# Substitutions in a minibinder against a Bacteroidota SMI1/KNR4 family protein

The target is an SMI1/KNR4 family protein from Bacteroidota.

Target sequence: MWFKKNDIDIKQIERVEQKLNIQLPSFFVDFYIKKEKLIRKFKKLSNDEDYITLTTDFNWMIEFNRDFHKLPRTEGLCKNKICIGTDGCGNDSFISLDGNDFRVFKIDHEIANDLIDKESGDFMWEDDRMGTYDSLEHYLEEEIKSLKEFRN

Starting binder: MSLVEEFASSSRYGLEFMLAAAEYEEVVKEIERGDASDERLDELIEEARILLELLIELIEKERRERRR

Co-folded model of the target and the binder:
């Protein structure tokens, strides 16, 4: 009875897809279902807001990703990517909507404008300055590791 | 560090704010060149309005969330 405040509801993920007019890749949806214990471990350890690192606040996810489409000079920005969390310090994390690309991309606000391709209007996702992780699990485990080292 | 950079490094909306601020600066620079046609100037003014509204919205969102 008490445990359901943090349950990830598939209907919330479906609402993200509807409101943003996208199809979230199955590896992302499956991660919330199959790796719920890892996500809960991180949220407990970090004691941070739900949107931090990997969001469990899907209303935030909708509003945040919608705002990128308001930039009149970079209409191509994040065309096939979606923000899945932030560190609260101007560094945001994205995944590809391509179901065959499992990487997580972390963009630092200090260099973000330098990473915009003027021809496409999108980030240069393959640029060496992009912070990349091989998977959502790798991404979250590195963040857990960092939190444990800081607290020790 | 400018006030814009301070906001960007301390807000959940910081990346978006930095991008919008950079676009706004480019719009202003184009207006200041003084060679835009009347039609182009109308476009630049509309872009500036959109960007300012976004920047204000991001600041207001952050202020509301900090009160909670």
């Amino acid at each position: 009875m008490w445990f359901k405040k943090n349950d990830i509801d598939i209907k919330q993920i479906e609402r993200v897809e509807q409101k943003l007019n996208i199809q979230l890749p199955s590896f992302f949806v499956d991660f919330y279902i199959k790796k719920e214990k890892l996500i809960r471990k991180f949220k407990k350890l970090s004691n941070d807001e739900d949107y931090i690192t990997l969001t469990t606040d899907f209303n935030w996810m909708i509003e945040f990703n919608r705002d990128f489409h308001k930039l009149p000079r970079t209409e191509g920005l994040c065309k096939n990517k979606i923000c899945i969390g932030t560190d609260g310090c101007g560094n945001d994390s994205f995944i590809s909507l391509d179901g065959n690309d499992f990487r997580v991309f972390k963009i630092d606000h200090e260099i973000a404008n330098d990473l915009i391709d003027k021809e496409s209007g999108d980030f240069m996702w393959e640029d060496d300055r992009m912070g990349t992780y091989d998977s959502l699990e790798h991404y979250l485990e590195e963040e857990i590791k960092s939190l444990k080292e800081f607290r020790n | 560090m400018s006030l814009v950079e301070e906001f960007a490094s301390s807000s959940r909306y910081g990346l978006e704010f930095m991008l919008a601020a950079a676009e706004y600066e480019e719009v202003v620079k184009e207006i200041e060149r003084g060679d835009a046609s009347d039609e182009r100037l109308d476009e630049l003014i509309e872009e500036a309005r959109i960007l300012l509204e976004l920047l204000i919205e991001l600041i207001e969102k952050e202020r509301r969330e900090r009160r909670r």

Nothing was measured: all structures and effects on binding are model predictions.

## Helix 2 and its neighbours

The first variant was G14N, at a binder helix 2 glycine that only grazed the target's Gly90. It was predicted to impair binding. No reliable bound arrangement emerged, perhaps because this spot left little room for a side chain.

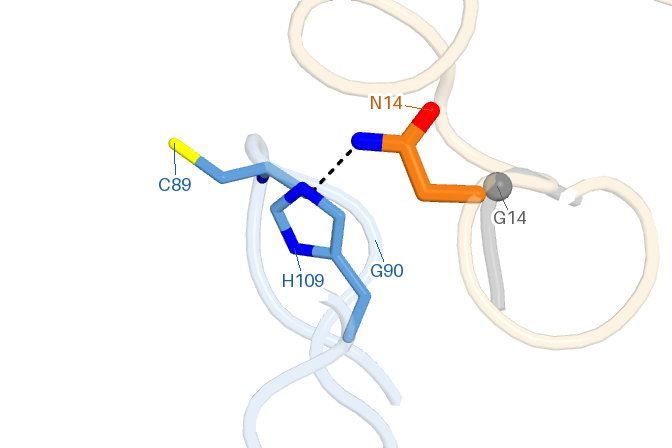
G14N near target Cys89, Gly90 and His109, with the old residue gray, the new one orange and the target's residues blue. Throughout, dashed lines are the polar contacts of just the one model drawn; the description keeps to bonds found in a majority of the models.

In S9Y/E23Q/E30W/L58Y, the binder's Ser9 and Leu58 had been marginal contacts, Glu23 had hydrogen-bonded to target Arg73 and Thr74, and Glu30 had formed a salt bridge with Arg73. Predicted binding was essentially unchanged, so the starting design remained the baseline. Tyr9 lay against target His109 and Gln23 kept the bond to Arg73's backbone, while Trp30 and Tyr58 made little contact. Gains and losses may have cancelled.

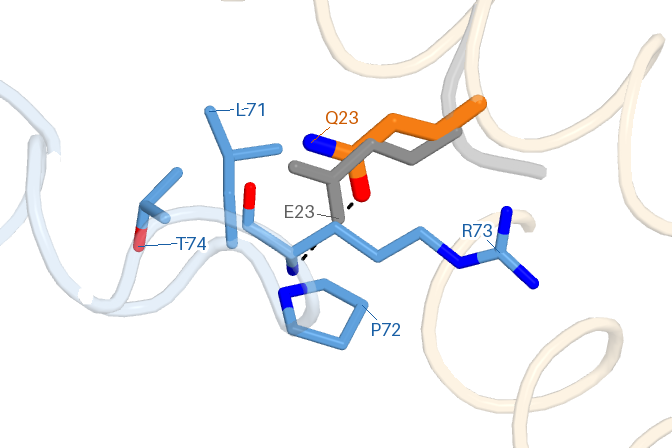
E23Q beside target Leu71, Pro72, Arg73 and Thr74.

L19K replaced a helix 2 leucine nestled among the target's Phe68, Leu71, Ala112 and Asn113. This was predicted to impair binding severely, and the binder found no dependable placement. Burying a charge in this largely nonpolar patch was probably too costly.

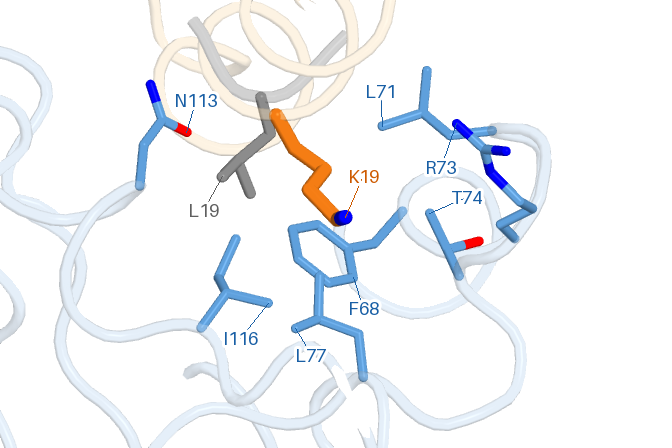
L19K among target Phe68, Leu71, Arg73, Thr74, Leu77, Asn113 and Ile116.

Farther along helix 2, E26S changed a glutamate that just reached the target's Arg73. It was predicted to leave binding about the same and was not kept. Serine hydrogen-bonded to Arg73, apparently trading one minor polar contact for another.

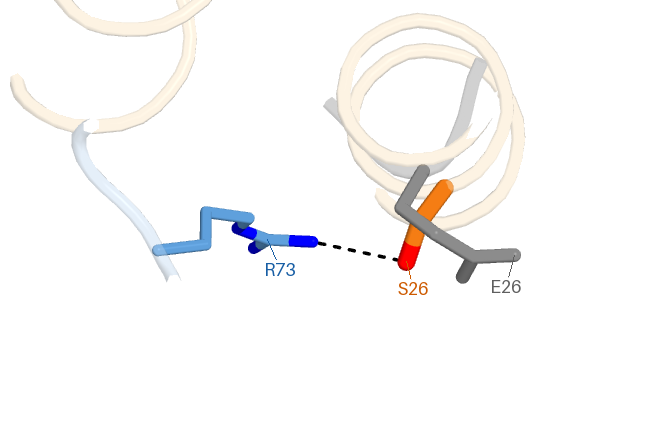
E26S next to target Arg73.

## Around the target's Asp67 and Arg73

On binder helix 3, K61R replaced a lysine paired with the target's Asp67. It was predicted to improve binding and became the baseline. Arg61 formed salt bridges with both Asp67 and Glu63 of the target, despite lying near its Lys70. The longer reach and broad guanidinium group likely suited this acidic patch, although the Glu63 bridge did not persist in later models.

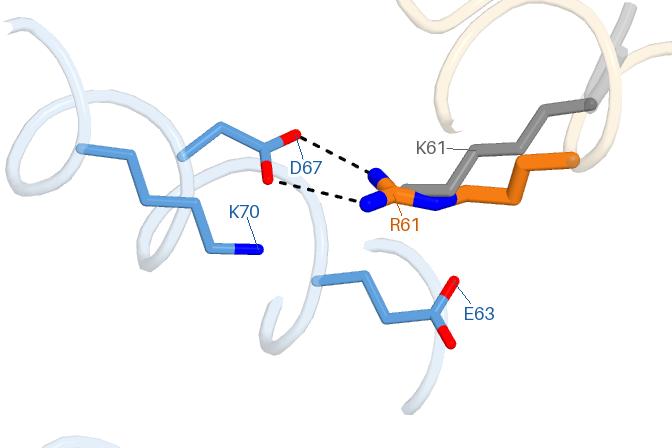
K61R with target Glu63, Asp67 and Lys70.

Y13M/M18Q/L58N/R61N altered that arginine along with the binder's Tyr13, which touched target Trp60 and Glu63, Met18, which rested on His109, and the peripheral Leu58. The combination was predicted to impair binding sharply. The binder shifted, and of the four new residues only Gln18 held steady contacts, with target His109 and Asn113. Losing the aromatic packing and the salt bridges could both have contributed.

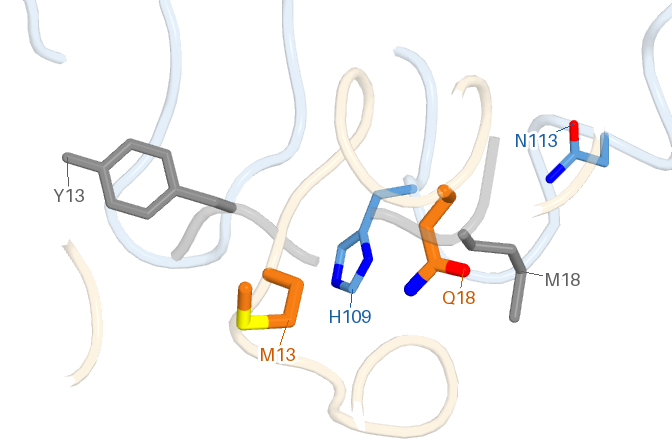
Y13M and M18Q near target His109 and Asn113, with the old binder laid onto the new pose.

E30Y exchanged the helix 2 glutamate paired with target Arg73 for an aromatic residue. The model predicted that it would impair binding. Tyr30 found no lasting partner. The missing salt bridge was a plausible cause, but the earlier variant containing Trp30 had lost it at no net cost, so it did not seem indispensable.

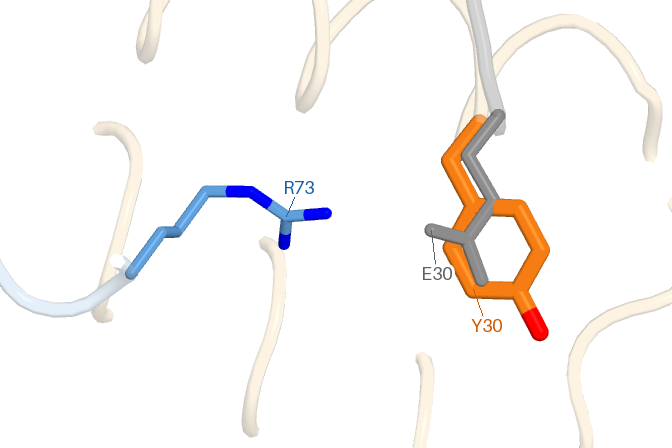
E30Y beside target Arg73.

Near the start of helix 2, E16K reversed the charge of a glutamate lying against the target's Phe64, Phe68 and Asp67. This variant was predicted to improve binding, and it took over as the baseline. Lys16 retained the packing, formed a salt bridge with Asp67 and hydrogen-bonded to the backbone of Phe64. It most likely turned repulsion into attraction while its methylene groups still covered the aromatic rings.

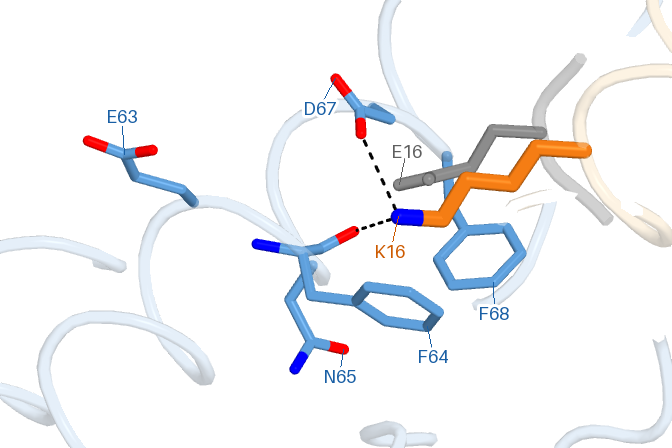
E16K with target Glu63, Phe64, Asn65, Asp67 and Phe68.

## The binder's loop and the helical face beside it

S11R/M18F/A20E/L51T involved the binder's loop residue Ser11, whose backbone bonded to target Gly88 and Gly90, and Met18, which contacted His109 and Asn113. Ala20 had skimmed target Leu71, and Leu51 had leaned on Pro72. Together the substitutions were predicted to impair binding greatly. No trustworthy complex resulted, so crowding by the larger side chains was only a guess.

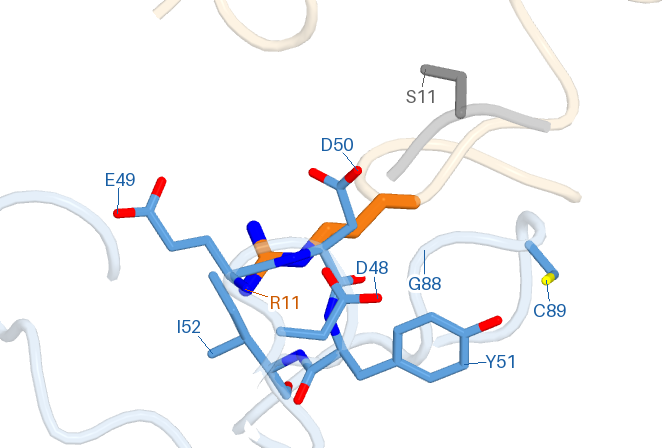
S11R near target Asp48 to Ile52, Gly88 and Cys89, with the variant laid onto the earlier design's pose.

Next came R12Y/G14E/E47K/L51M. The binder's Arg12 had paired with target Asp50 and touched Thr86, Gly14 had sat near Gly90 and His109, Glu47 had paired with Arg73, and both Glu47 and Leu51 had contacted Pro72. The prediction was that this would impair binding heavily, and the binder's position was uncertain. Removing two salt-bridging residues and filling the glycine site were all plausible causes, none tested separately.

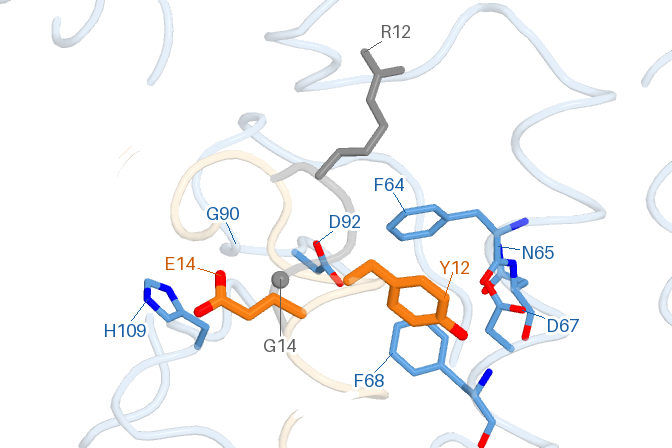
R12Y and G14E near target Phe64, Asn65, Asp67, Phe68, Gly90, Asp92 and His109, with the variant laid onto the earlier design's pose.

S11A/R12A/L51I/R61Q revisited the binder's Ser11, Arg12 and Leu51, and also changed Arg61, the partner of target Asp67. It too was predicted to impair binding by a wide margin. Ile51 still met target Pro72, but Ala11, Ala12 and Gln61 had no stable contacts. The loop's backbone bonds and two salt bridges disappeared together, which probably outweighed some new packing by the binder's Leu15 and Leu19.

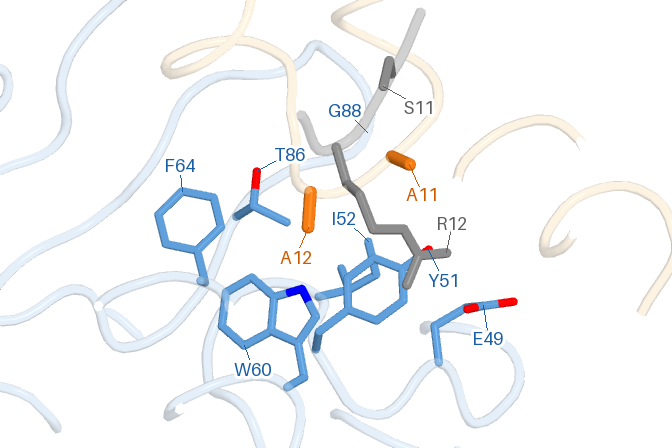
R12A and S11A near target Glu49, Tyr51, Ile52, Trp60, Phe64, Thr86 and Gly88.

In S10R/F17V/E23Q/L54Y, the binder's Ser10 had only brushed target Gly88, and Phe17 had lacked a steady partner. Glu23 had contacted target Leu71, Arg73 and Thr74, while Leu54 on helix 3 had touched Lys70. The set was predicted to improve binding, and all four substitutions entered the baseline.

Tyr54 spread across target Asp67, Lys70 and Leu71 and hydrogen-bonded to Asp67's backbone. Gln23 kept its bond to Arg73's backbone but lost those to Thr74, and Arg10 and Val17 added no real contact. Tyrosine's broad ring and hydroxyl offered the most obvious explanation, though no variant isolated it.

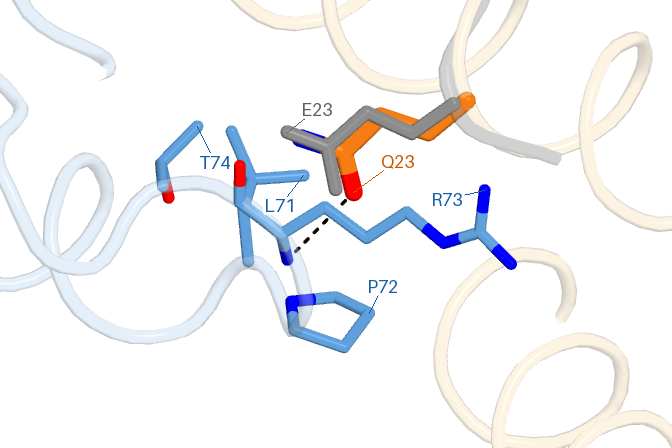
E23Q with target Leu71, Pro72, Arg73 and Thr74.

## Contacts around the central patch

A22G removed a helix 2 methyl group that rested on the target's Asn113. Predicted binding hardly moved, and alanine stayed. Gly22 barely reached Asn113, and the binder's Glu26 and Glu30 lost their bridges to target Arg73, suggesting that these outer contacts carried little weight here.

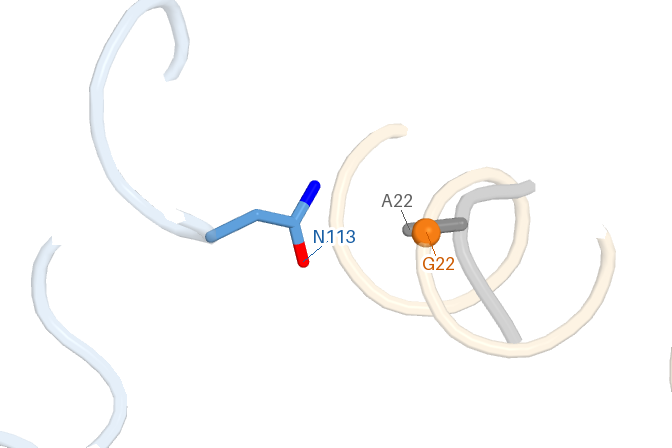
A22G beside target Asn113.

L51A shortened the helix 3 leucine lying on target Pro72. With no appreciable change in predicted binding, the baseline stood. Ala51 merely grazed target Leu71, but the binder's Ala20 now met Leu71 and its Gln23 met Pro72, which may have compensated.

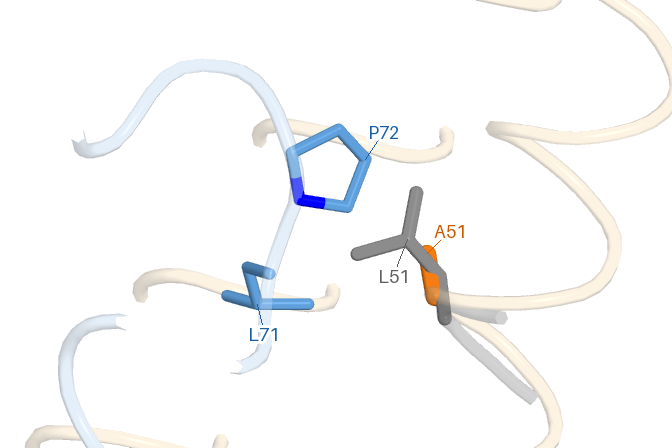
L51A near target Leu71 and Pro72.

S9D/K16N/E26Q/R61H changed the binder's Ser9, loosely adjacent to target Gly88, Cys89 and His109, plus three charged residues: Lys16 and Arg61, both paired with target Asp67, and Glu26, paired with Arg73. It was predicted to impair binding substantially. Asp9 bonded to target His109 but approached the like-charged Glu110, and Gln26 hydrogen-bonded to Arg73. Asn16 barely reached the target, and His61 had no steady contact. Leaving Asp67 without either positive partner was a likely contributor.

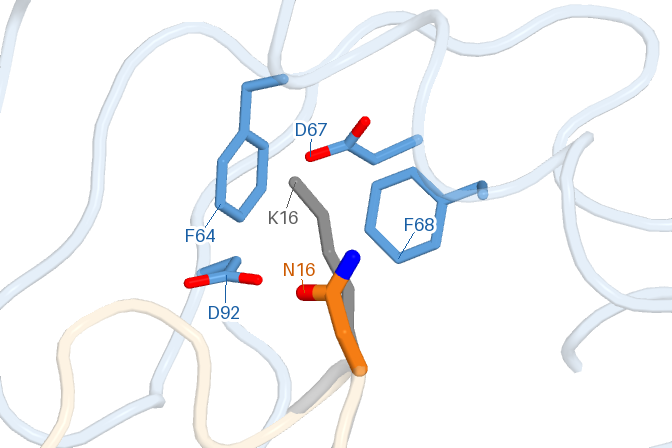
K16N near target Phe64, Asp67, Phe68 and Asp92.

## Helix ends

V4I added a carbon at a helix 1 position with no consistent target contact. The substitution was predicted to be about neutral and was dropped. Ile4 also stayed clear of the target, which presumably explained the lack of effect.

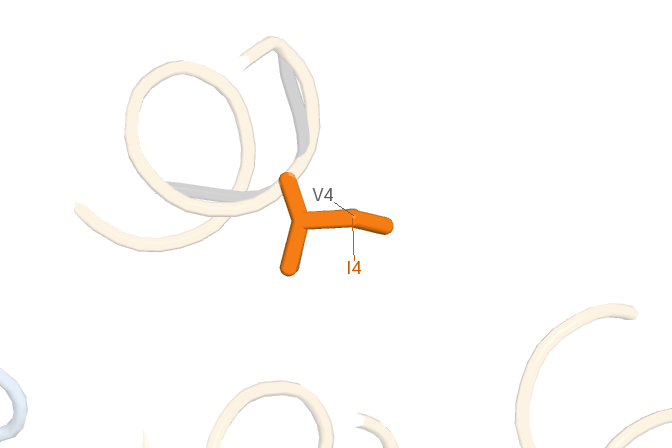
V4I, with no target residue close enough to be drawn.

Near the end of helix 3, R66Q neutralized an arginine paired with the target's Asp50. Binding was predicted to stay much as before, so arginine remained. Gln66 made no regular contact, and the binder's Arg12 also let go of Asp50, while Glu62 no longer sat near that like charge. These exposed charge pairs probably had little net value.

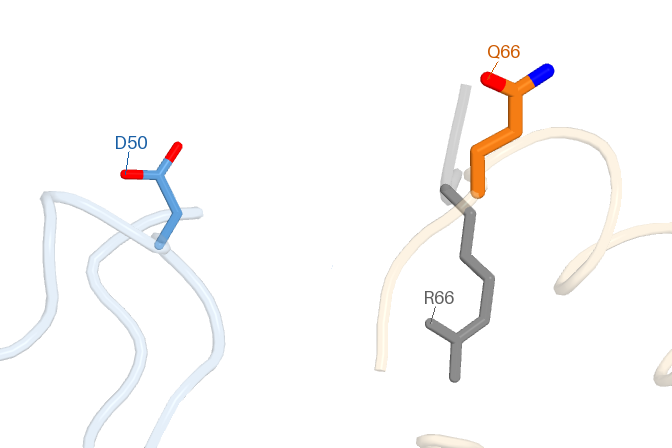
R66Q near target Asp50.

K16I put a branched hydrocarbon in place of the binder lysine that contacted target Phe64, Asp67 and Phe68. It was predicted to impair binding severely. Ile16 packed against all three and target Leu71, but could form neither the salt bridge nor the side-chain hydrogen bond. The binder's Ser11 also lost its backbone bonds to target Gly88 and Gly90. Since glutamate had also fared worse than lysine here, packing alone seemed insufficient, and the branching may additionally have disturbed the nearby loop.

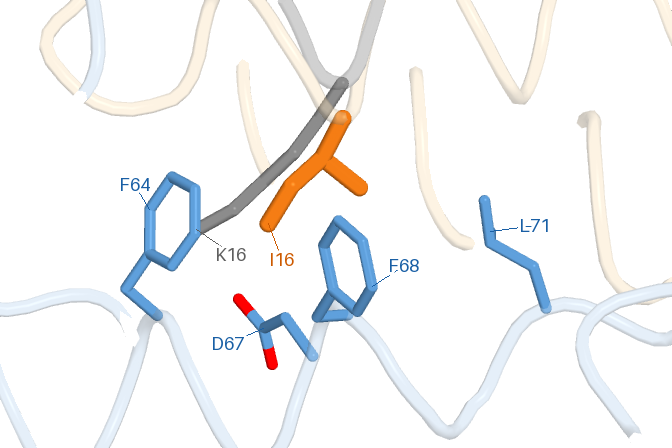
K16I against target Phe64, Asp67, Phe68 and Leu71.

## What this target wants from a binder

The best design carried S10R/E16K/F17V/E23Q/L54Y/K61R. Its interface was modelled confidently, and it was predicted to bind far better than the starting design.

Final binder: MSLVEEFASRSRYGLKVMLAAAQYEEVVKEIERGDASDERLDELIEEARILLEYLIELIERERRERRR

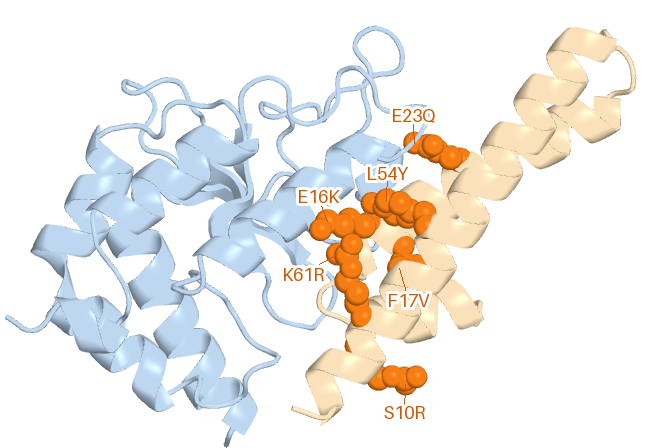
The whole final complex, with the target pale blue, the binder pale orange and the side chains that differ from the start as orange spheres.

The predictions favored a nonpolar centre on binder helix 2. Leu19 lay among the target's Leu71, Ala112, Ile116 and Phe123. Leu15 was never substituted, but packed broadly, including against target Phe68, Phe94, Ile107 and His109.

Beside that centre, they favored long, positive side chains facing the target's Asp67: Lys16 and Arg61 of the binder, each supported by a single substitution. Tyr54 covered the same target helix, with support only as part of a combination.

They also favored keeping the binder's Gly14 and its loop from Ser11 to Tyr13, whose backbone bonded to target Gly88 and Gly90, though the loop was only changed in combinations. Near target Arg73, binder position 23 accommodated glutamate or glutamine, and Glu30 fared better than tyrosine. Binder positions 4, 22, 26, 51 and 66 each tolerated the one substitution tried alone.

The changes the predictions argued against were a positive charge at binder position 19, an acidic or branched nonpolar residue at 16, a larger residue at 14, and combinations that stripped away the loop contacts or Asp67's positive partners.